Editing an antibody Fv against a bacterial Pirin

The target was a bacterial Pirin, possibly just one domain of it. The site was a mostly helical surface, formed by the N-terminal stretch and a segment from the second half of the chain.

Target sequence: MEPISPGEILVEEYMRPYGLSQNAVAAAIGVDPMRISQIVRGTRAISADTALRLSRLFGTSDLFWLNLQDRYEIERLHDTMGPVLERIEPVRT

Starting Fv: VH: EVQLVQSGAEVKKPGESLKISCRGSGYTRRFLSIGWVRQMPGKGLEWMGIIYRYASETRYSPSFQGQVTISADKSINTAYLQWSSLKASDTAMYYCARFGYYDSKSGSGIAYWGQGTLVTVSS VL: DIQMTQSPSSLSASVGDRVTITCRASQSFLGPANWYQQKPGKTPKLLIYAYSNLQSGVPSRFSGSGSGTDFTLTISSLQPEDFATYYCQQLGPGFQISFGQGTKVEIK

Backbone model:
């Protein structure tokens, strides 16, 4: 199953319910519209700076967007790193 | 087409626990969030809360904070509404619902609704 | 929290009548207003989103107007299938959703 990007969540769970365009979000948080469009397309990671601005705008927790970004990156790597990870022996506990 | 399919009607006594479900189907993309709406007999619609499955975050309406538990199954497209101890005042129809996912024409609206689960709590 | 007040709470009308339902939110914010229809024993159905846009499959006799905190739903010529309860709804800060108390439209 394809990983869900933070950009998809931004569009479908926040922008669409609020009726906000990408340009409106960029203006509201004071960033270049290209930053928002790249995040939406999944070609740009959400930085801590952008995450705090989005959290302020939408009333989410400070770590909300960064946690989504981290989950997305880990899920993507599991899709490609399976053989590499399986060769790594866990430390015995 | 997207469908939200809820578990069947329940008849319970006060003090019993209950967990009802809402499963998303008919769609290749998994739902990202599910909200719950209560409708008491003869009354209006009341928003209960929403769960964001991939953020591990639940947001409750203030009236429902601490009164119910909203959860989701990480491995399937299913959300849950749960009571640890039912009261007679919990008698209501419960809908799961979500905003439009692919339909730009539904915009800001809650476009998808489950068929409802009637919960009856009586002694 | 946002309080949504609909007016009237109920009304009686005849087929062919023009019906207007109003909704007022307790405060202004980003989320636009939406309208729902619920027939007896049925699930709610989205009619109008973002104040004035008709959902797919909704007859053109339904229209919405307004902005900010004051909005209306109008049925230009009431039909037998329009006897139902209508709800307004708005999305507030912190993803808090509020529905109006509903307006029941009945046969006169």
């Amino acid at each position: 199953m394809e990983p869900i990007s933070p950009g998809e969540i931004l569009v479908e769970e926040y922008m669409r319910p609020y009726g906000l365009s990408q340009n409106a979000v960029a203006a509201a948080i004071g960033v270049d519209p290209m930053r928002i469009s790249q995040i939406v397309r999944g070609t740009r990671a959400i930085s801590a700076d952008t995450a705090l601005r989005l959290s302020r705008l939408f009333g989410t927790s400070d770590l909300f967007w960064l946690n989504l970004q981290d989950r997305y990156e880990i899920e993507r790597l599991h899709d490609t790193m399976g053989p590499v990870l399986e060769r790594i022996e866990p430390v015995r506990t | 087409e997207v469908q939200l399919v809820q578990s069947g009607a329940e008849v319970k006594k006060p003090g019993e626990s209950l967990k009802i479900s809402c499963r998303g189907s008919g769609y290749t993309r998994r739902f990202l969030s599910i909200g719950w709406v209560r409708q008491m007999p003869g009354k209006g619609l009341e928003w209960m809360g929403i769960i964001y499955r991939y953020a591990s975050e639940t947001r409750y309406s203030p009236s429902f904070q601490g009164q119910v538990t909203i959860s989701a199954d990480k491995s399937i497209n299913t959300a849950y509404l749960q009571w640890s101890s039912l009261k007679a005042s919990d008698t209501a129809m419960y809908y799961c619902a979500r905003f439009g996912y692919y339909d730009s024409k539904s915009g800001s609206g809650i476009a998808y609704w489950g068929q409802g689960t009637l919960v009856t709590v009586s002694s | 929290d946002i309080q949504m007040t609909q007016s009237p709470s109920s009304l009686s009308a005849s087929v062919g009548d023009r019906v207007t339902i109003t909704c007022r939110a307790s405060q202004s914010f980003l989320g636009p207003a939406n309208w729902y229809q619920q027939k007896p024993g049925k699930t709610p159905k989205l009619l109008i989103y973002a104040y004035s846009n008709l959902q797919s499959g909704v007859p053109s006799r339904f229209s919405g107007s307004g902005s900010g905190t004051d909005f209306t739903l109008t049925i230009s010529s009431l039909q037998p299938e329009d006897f139902a309860t209508y709800y307004c709804q708005q999305l507030g800060p912190g993803f808090q959703i509020s529905f109006g108390q509903g307006t029941k439209v009945e046969i006169k």

All structures and outcomes here were computed, and none was tested experimentally. Binder residues are marked HC (heavy chain) or LC (light chain), and unmarked residues are the target's. Numbering runs sequentially along each chain, without an antibody scheme. Each variant was compared with the parent, the best design up to then.

The first variant combined HC Ala55Pro, Tyr101Leu and Ser108Asp. HC Ala55 had rested on Phe64, HC Tyr101 had grazed Glu12 and Arg16, and HC Ser108 had lain against Pro17. It ranked far worse. The model could not place it reliably, leaving no contacts to explain why.

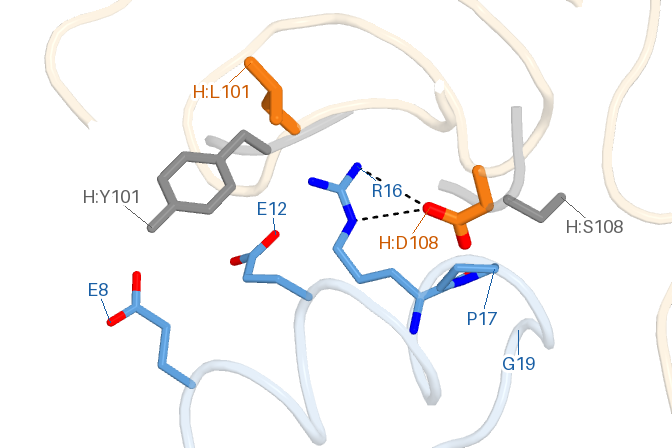
HC Ser108Asp and Tyr101Leu near Glu12, Arg16 and Pro17, with old side chains gray, new ones orange and target residues blue. Dashes in these pictures mark polar contacts in a single prediction; the text counts only contacts that most of the models share.

Next came HC Tyr52Asn, HC Tyr101Gly and LC Phe95Leu. HC Tyr52 had contacted Glu13 and Tyr14, and HC Tyr101 was peripheral. LC Phe95 had covered Tyr14, Pro17 and Tyr18, its backbone hydrogen-bonded to Tyr18. The modelled interaction got stronger, and this became the parent. HC Asn52 touched Phe64, the HC Gly101 backbone bonded to Arg16, and LC Leu95 kept both tyrosines. LC Gly94 gained a backbone-to-backbone hydrogen bond with Phe58. Shedding bulky rings may have let the loops settle, though no edit was tested alone.

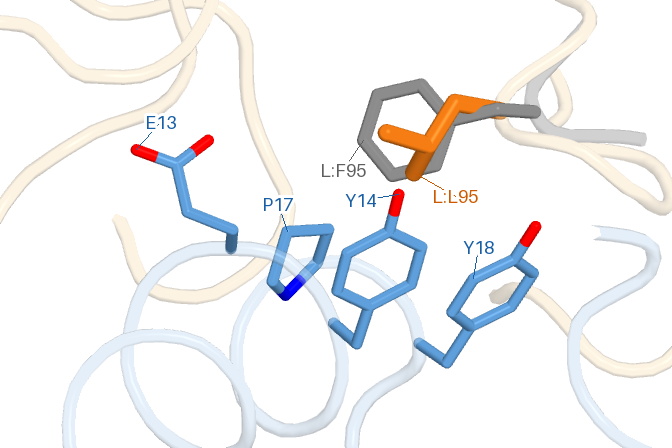
LC Phe95Leu beside Tyr14, Pro17 and Tyr18.

HC Ala55Thr and LC Pro32Arg replaced an alanine lying on Phe64 and Leu68 and a proline lying on Tyr18. The pair was predicted to be deleterious. HC Thr55 kept only Leu68, LC Arg32 traded Tyr18 for a hydrogen bond to the Gly19 backbone, and HC Glu57 lost a bond to Ser61. Compact nonpolar side chains probably suited these aromatic surfaces better.

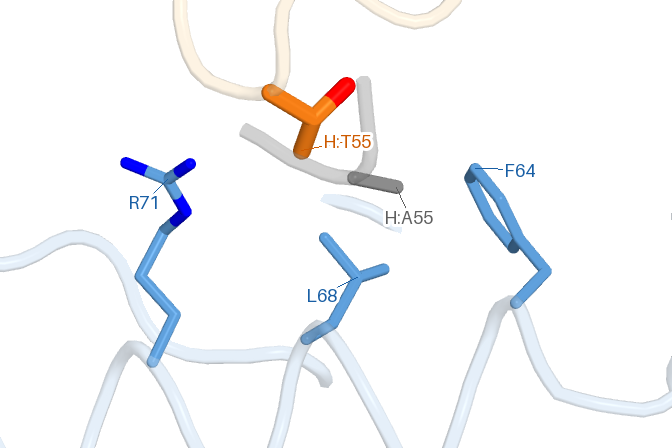
HC Ala55Thr with Phe64, Leu68 and Arg71.

Another variant carried HC Leu32Met, Arg98Tyr and Gly100Val. HC Leu32 had sat against Ile4, Ile9 and Glu13, HC Arg98 by now only brushed Glu13, and HC Gly100 had no lasting contact. It ranked worse. HC Met32 kept the same partners, HC Tyr98 found none, and HC Val100 met Glu13 and Pro17, while LC Pro32 left Tyr18. Removing a positive charge near Glu13 may have contributed.

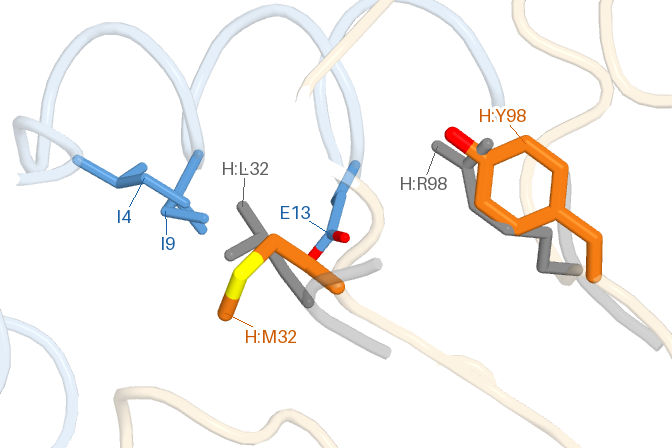
HC Leu32Met and Arg98Tyr near Ile4, Ile9 and Glu13.

HC Leu32Val shortened that same leucine, while LC Leu30Arg replaced one that lay on Tyr18. The result was predicted to be neutral, and the parent stayed. HC Val32 kept Ile9 and bonded to Glu13 through its backbone, while LC Arg30 made only glancing contacts. Neither leucine appeared essential.

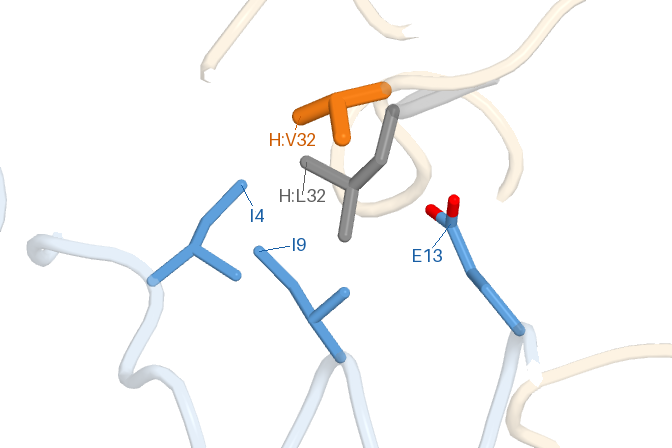
HC Leu32Val with Ile4, Ile9 and Glu13.

HC Leu32Tyr was then paired with HC Tyr102Arg, at a position that had leaned on Glu12. This variant was more likely to bind, by the model, and became the parent. HC Arg102 kept that contact and added a salt bridge and a backbone hydrogen bond to Glu12. HC Tyr32 also lay against Glu12, while HC Phe31 took up Ile4, Glu8 and Ile9. Charge pairing on this acidic helix and the new phenylalanine packing could both have helped.

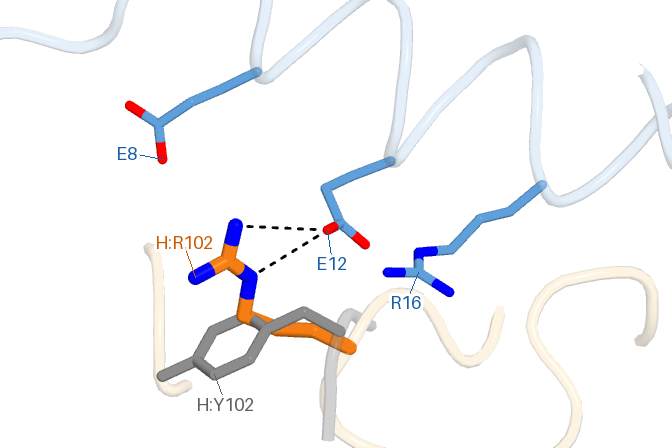
HC Tyr102Arg with Glu8, Glu12 and Arg16.

HC Ser108Trp and LC Pro93Leu enlarged a serine on Pro17 and a proline that skimmed Tyr18, Phe58 and Gly59. The modelled interaction got much weaker. Yet HC Trp108 reached Arg16, Pro17 and Gly19 and bonded to the Arg16 backbone, and LC Leu93 met Phe58 and Gly59. These contacts did not explain the drop, although losing the proline may have loosened CDR-L3.

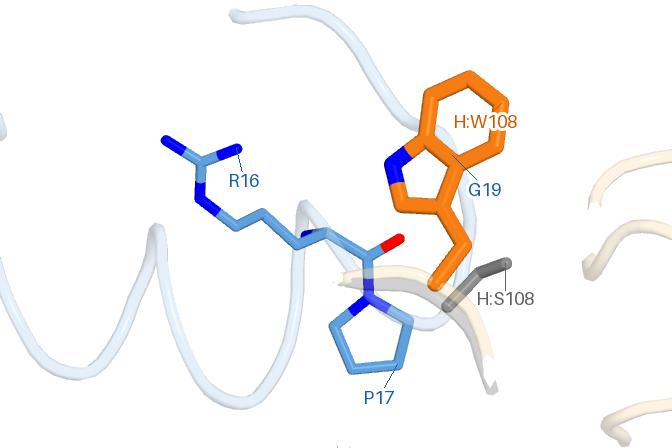
HC Ser108Trp with Arg16, Pro17 and Gly19.

HC Phe31Ile came with LC Pro32Tyr and Ala33Leu. HC Phe31 had spanned Ile4, Glu8, Ile9, Glu12 and Glu13, LC Pro32 had touched Tyr18, and LC Ala33 had no regular partner. The set was predicted to be harmful. HC Ile31 lost Glu13, LC Tyr32 added Gly19, and LC Leu33 stayed off the target. Isoleucine may have covered the helix less well than a flat ring.

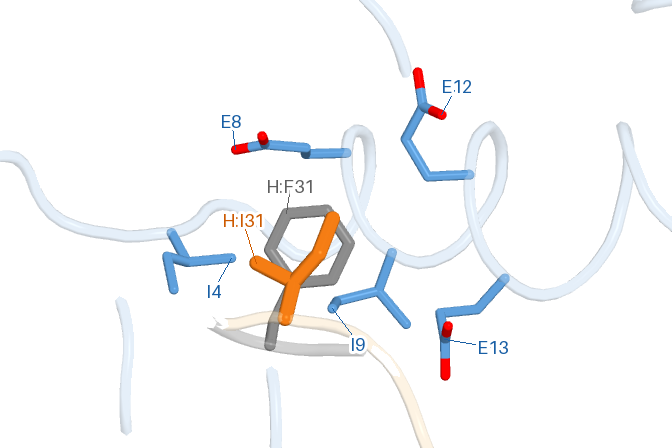
HC Phe31Ile among Ile4, Glu8, Ile9, Glu12 and Glu13.

HC Asn52Asp, HC Glu57Asn and LC Gly94Ser all altered hydrogen-bonding residues. In this parent HC Asn52 bonded to Glu13, HC Glu57 bonded to Ser61 and touched Phe64, and the LC Gly94 backbone bonded to Tyr18 and Phe58. The variant ranked far worse. HC Asp52 put a negative charge beside Glu13, the Ser61 and Phe58 bonds disappeared, and the hold on Glu12 loosened. Repulsion plausibly compounded the lost bonds.

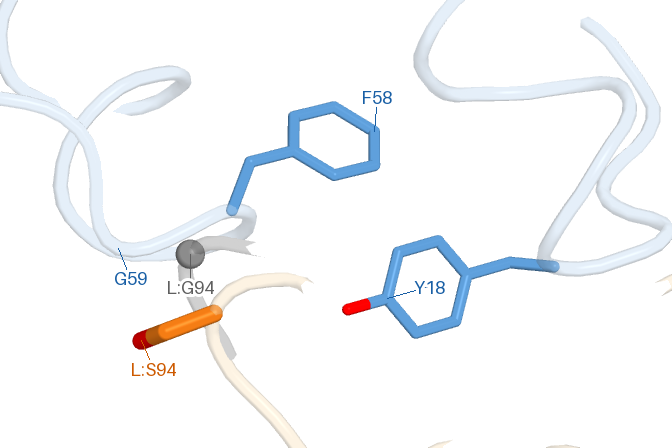
LC Gly94Ser near Tyr18, Phe58 and Gly59.

HC Glu57Asp shortened the Ser61 partner, and LC Pro32Tyr again replaced the proline on Tyr18. Binding became less likely, by the model. HC Asp57 kept Phe64 but not Ser61, and although LC Tyr32 touched Tyr18 and Gly19, LC Gly94 lost its bond to Tyr18. Since the charge was unchanged, glutamate's reach probably mattered.

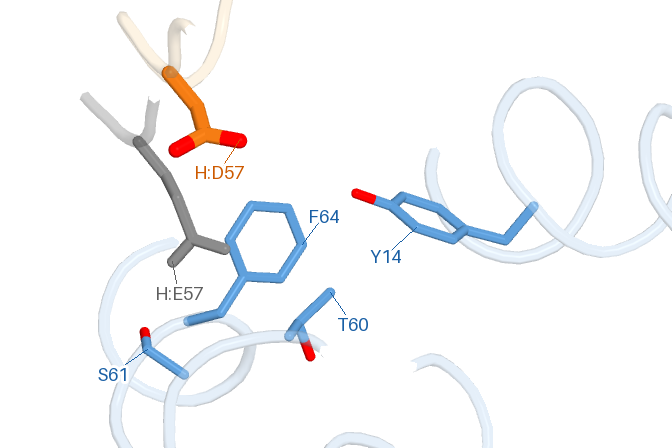
HC Glu57Asp with Tyr14, Ser61 and Phe64.

HC Ser33Ile and LC Gly31Ala followed. The serine had bonded to Glu13 through both side chain and backbone, and the glycine had hardly met Tyr18. The modelled interaction weakened. HC Ile33 merely rested against Glu13, while LC Ala31 settled on Tyr18. The HC Tyr32 backbone picked up Glu13, but apparently could not replace a hydroxyl beside that carboxylate.

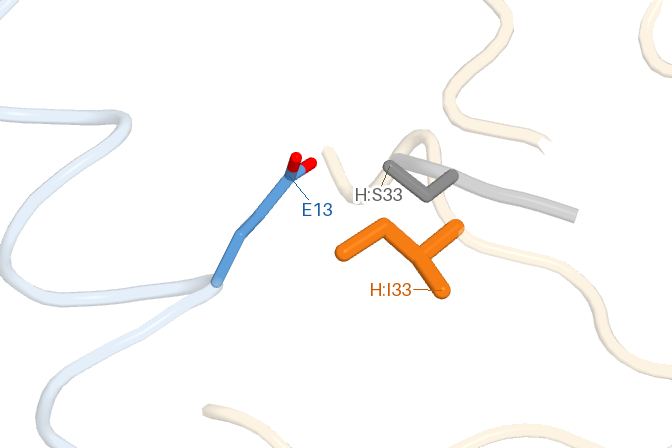
HC Ser33Ile next to Glu13.

LC Pro32Asn and Leu91Tyr changed residues that both lay on Tyr18, the leucine also covering Pro17. This ranked worse. LC Asn32 left Tyr18 for bonds to the Arg16 and Pro17 backbone, while LC Tyr91 kept the leucine's partners. Across the interface, HC Phe31 lost Ile4 and Glu8, and HC Arg30 displaced HC Arg29 at Glu8, suggesting a less favorable seating of the Fv.

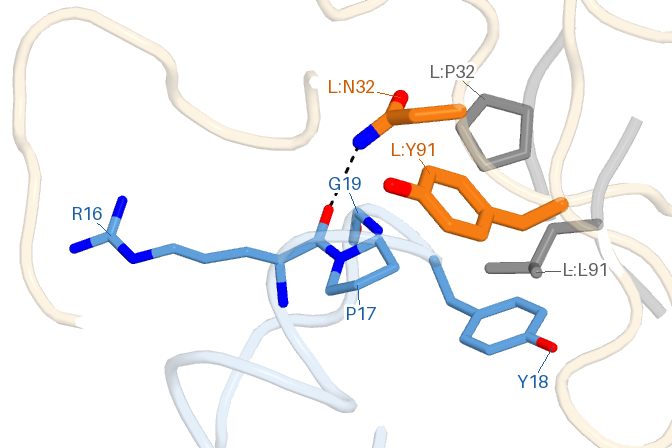
LC Pro32Asn and Leu91Tyr near Arg16, Pro17 and Tyr18.

HC Arg102Leu, LC Gly31Glu and LC Leu91Phe replaced the salt-bridge partner of Glu12, the glycine near Tyr18 and the leucine on Pro17 and Tyr18. They were predicted to be strongly deleterious. No dependable binding mode emerged. Losing the salt bridge was a plausible cause, but either LC edit could have shared the blame.

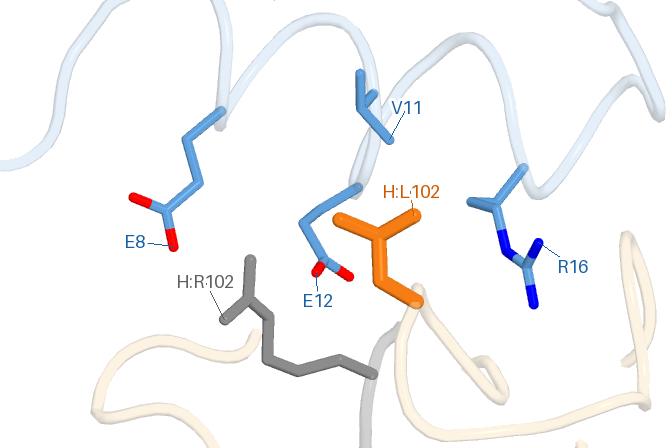
HC Arg102Leu with Glu8, Glu12 and Arg16.

HC Arg29Lys and Gly101Trp changed an arginine paired with Glu8 and a glycine at the fringe of Glu12 and Arg16. The model judged this variant less likely to bind. HC Lys29 lay against Met1, leaving Glu8 to HC Arg30. HC Trp101 met Glu8 and Glu12, while HC Phe31 lost Ile4, Glu8 and Ile9. The indole may have crowded out the phenylalanine.

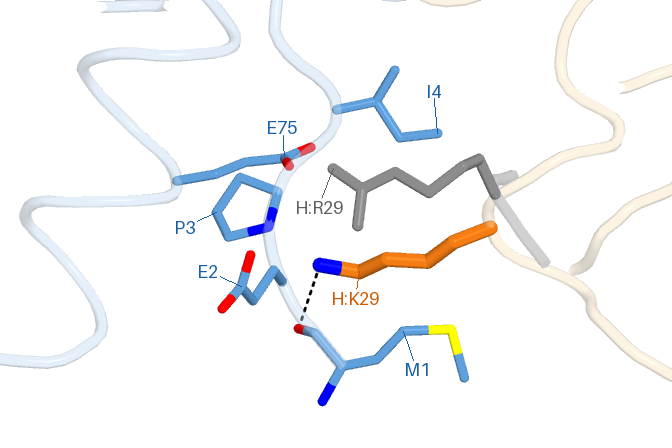
HC Arg29Lys near Met1, Glu2 and Ile4, with the old binder laid onto the new pose.

HC Ala55Phe, HC Glu57Phe and LC Gly92Val replaced the alanine on Phe64 and Leu68, the glutamate bonded to Ser61, and a glycine whose backbone bonded to Tyr18. The modelled interaction weakened sharply. HC Phe55 reached Ile4, Ile9, Leu68 and Arg71, while HC Tyr54 lost Arg71. HC Phe57 touched Phe64 without bonding to Ser61, and LC Val92 kept the backbone bond. The added bulk probably displaced CDR-H2.

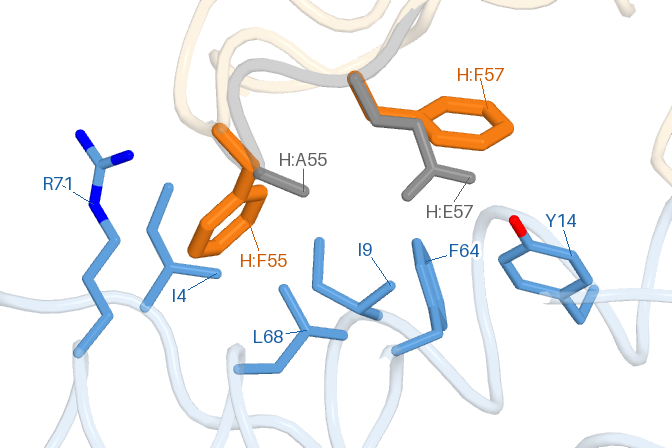
HC Ala55Phe and Glu57Phe near Phe64, Leu68 and Arg71, with the old binder laid onto the new pose.

HC Tyr54Asp and Ser108Thr altered a tyrosine lying across Ile4, Leu68 and Arg71 and the serine on Pro17. They were predicted to be harmless but no improvement, so the parent stayed. HC Asp54 swapped the ring's packing for a backbone hydrogen bond to Arg71, and HC Thr108 kept Pro17. Negative charge near an arginine may have offset the lost packing.

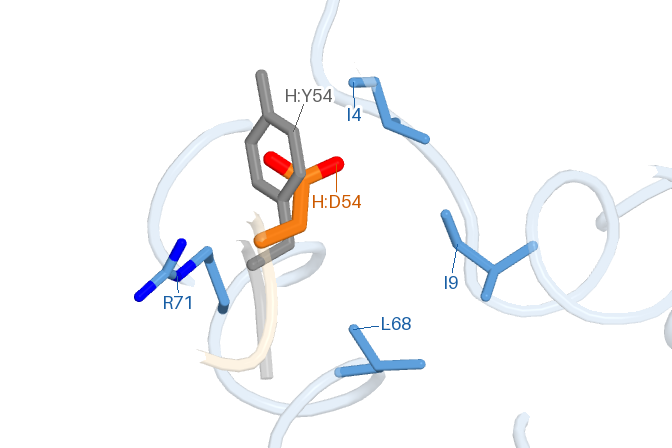
HC Tyr54Asp with Ile4, Leu68 and Arg71.

HC Ser33Asp, HC Phe99Lys and LC Pro93Ser changed the serine bonded to Glu13, a ring on Pro17 and the proline near Phe58. The combination was predicted to be very harmful. HC Lys99 left Pro17 to form a salt bridge with Glu13, but HC Asp33 brought like charge to that glutamate. LC Ser93 stayed marginal, and HC Phe31 lost Ile4, Glu8 and Ile9. Repulsion and lost packing probably outweighed the new ion pair.

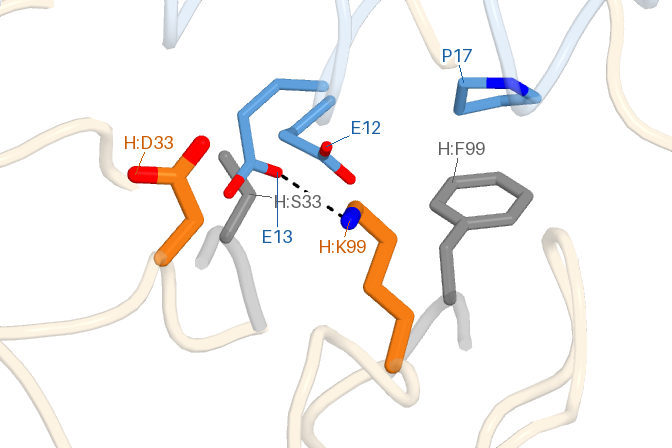
HC Phe99Lys and Ser33Asp near Glu12, Glu13 and Pro17.

HC Asn52Tyr put the original residue back in place of the asparagine bonded to Glu13, and LC Gly92Ala added a methyl where the backbone bonded to Tyr18. This ranked far worse. HC Tyr52 lay on Tyr14 and Phe64 without the Glu13 bond, while LC Ala92 kept its own bond. The result fitted a preference for asparagine at HC 52, but both variants replacing LC Gly92 fared badly, so that loop may also have needed glycine.

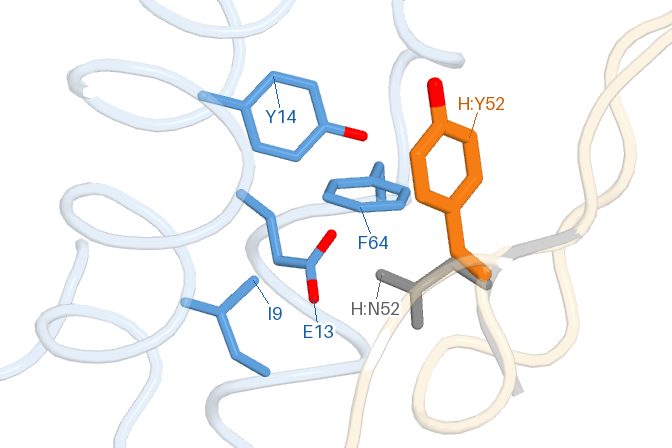
HC Asn52Tyr with Glu13, Tyr14 and Phe64.

The best design carried HC Leu32Tyr, Tyr52Asn, Tyr101Gly and Tyr102Arg, plus LC Phe95Leu. It ranked far better than the start, with moderate confidence in its predicted interface.

Best design: VH: EVQLVQSGAEVKKPGESLKISCRGSGYTRRFYSIGWVRQMPGKGLEWMGIINRYASETRYSPSFQGQVTISADKSINTAYLQWSSLKASDTAMYYCARFGGRDSKSGSGIAYWGQGTLVTVSS VL: DIQMTQSPSSLSASVGDRVTITCRASQSFLGPANWYQQKPGKTPKLLIYAYSNLQSGVPSRFSGSGSGTDFTLTISSLQPEDFATYYCQQLGPGLQISFGQGTKVEIK

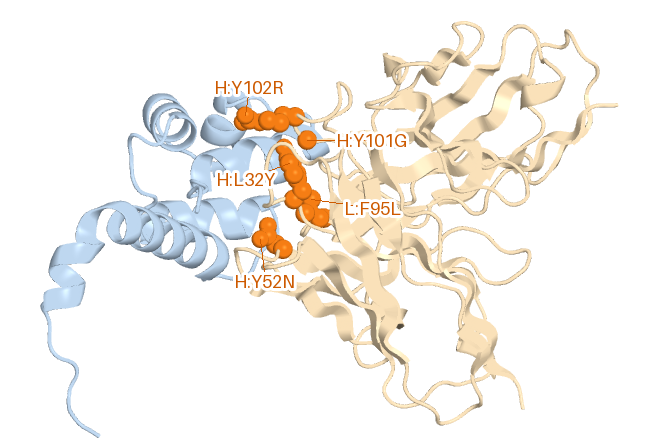
The final complex, with the target pale blue, the binder pale orange and side chains that differ from the start as orange spheres.

Since edits always came in groups, individual preferences remained inferences. Along the acidic helix, the predictions favored arginines at HC 29 and 102 for Glu8 and Glu12, small neutral hydrogen-bond donors at HC 33 and 52 for Glu13, and HC Phe31 over Ile4 and Ile9. Around Pro17 and Tyr18 they favored nonpolar packing from HC Phe99 and LC Pro32, Leu91 and Leu95, with LC Gly92 and Gly94 supplying backbone bonds. Near Ser61 and Phe64 they favored a small HC Ala55 and the full reach of HC Glu57. HC 54 and LC 30 looked more tolerant. The predictions argued against acids beside Glu13, shortening HC Glu57, replacing the CDR-L3 glycines or proline, and adding large rings at HC 55, 101 or 108, even where those rings touched more of the target.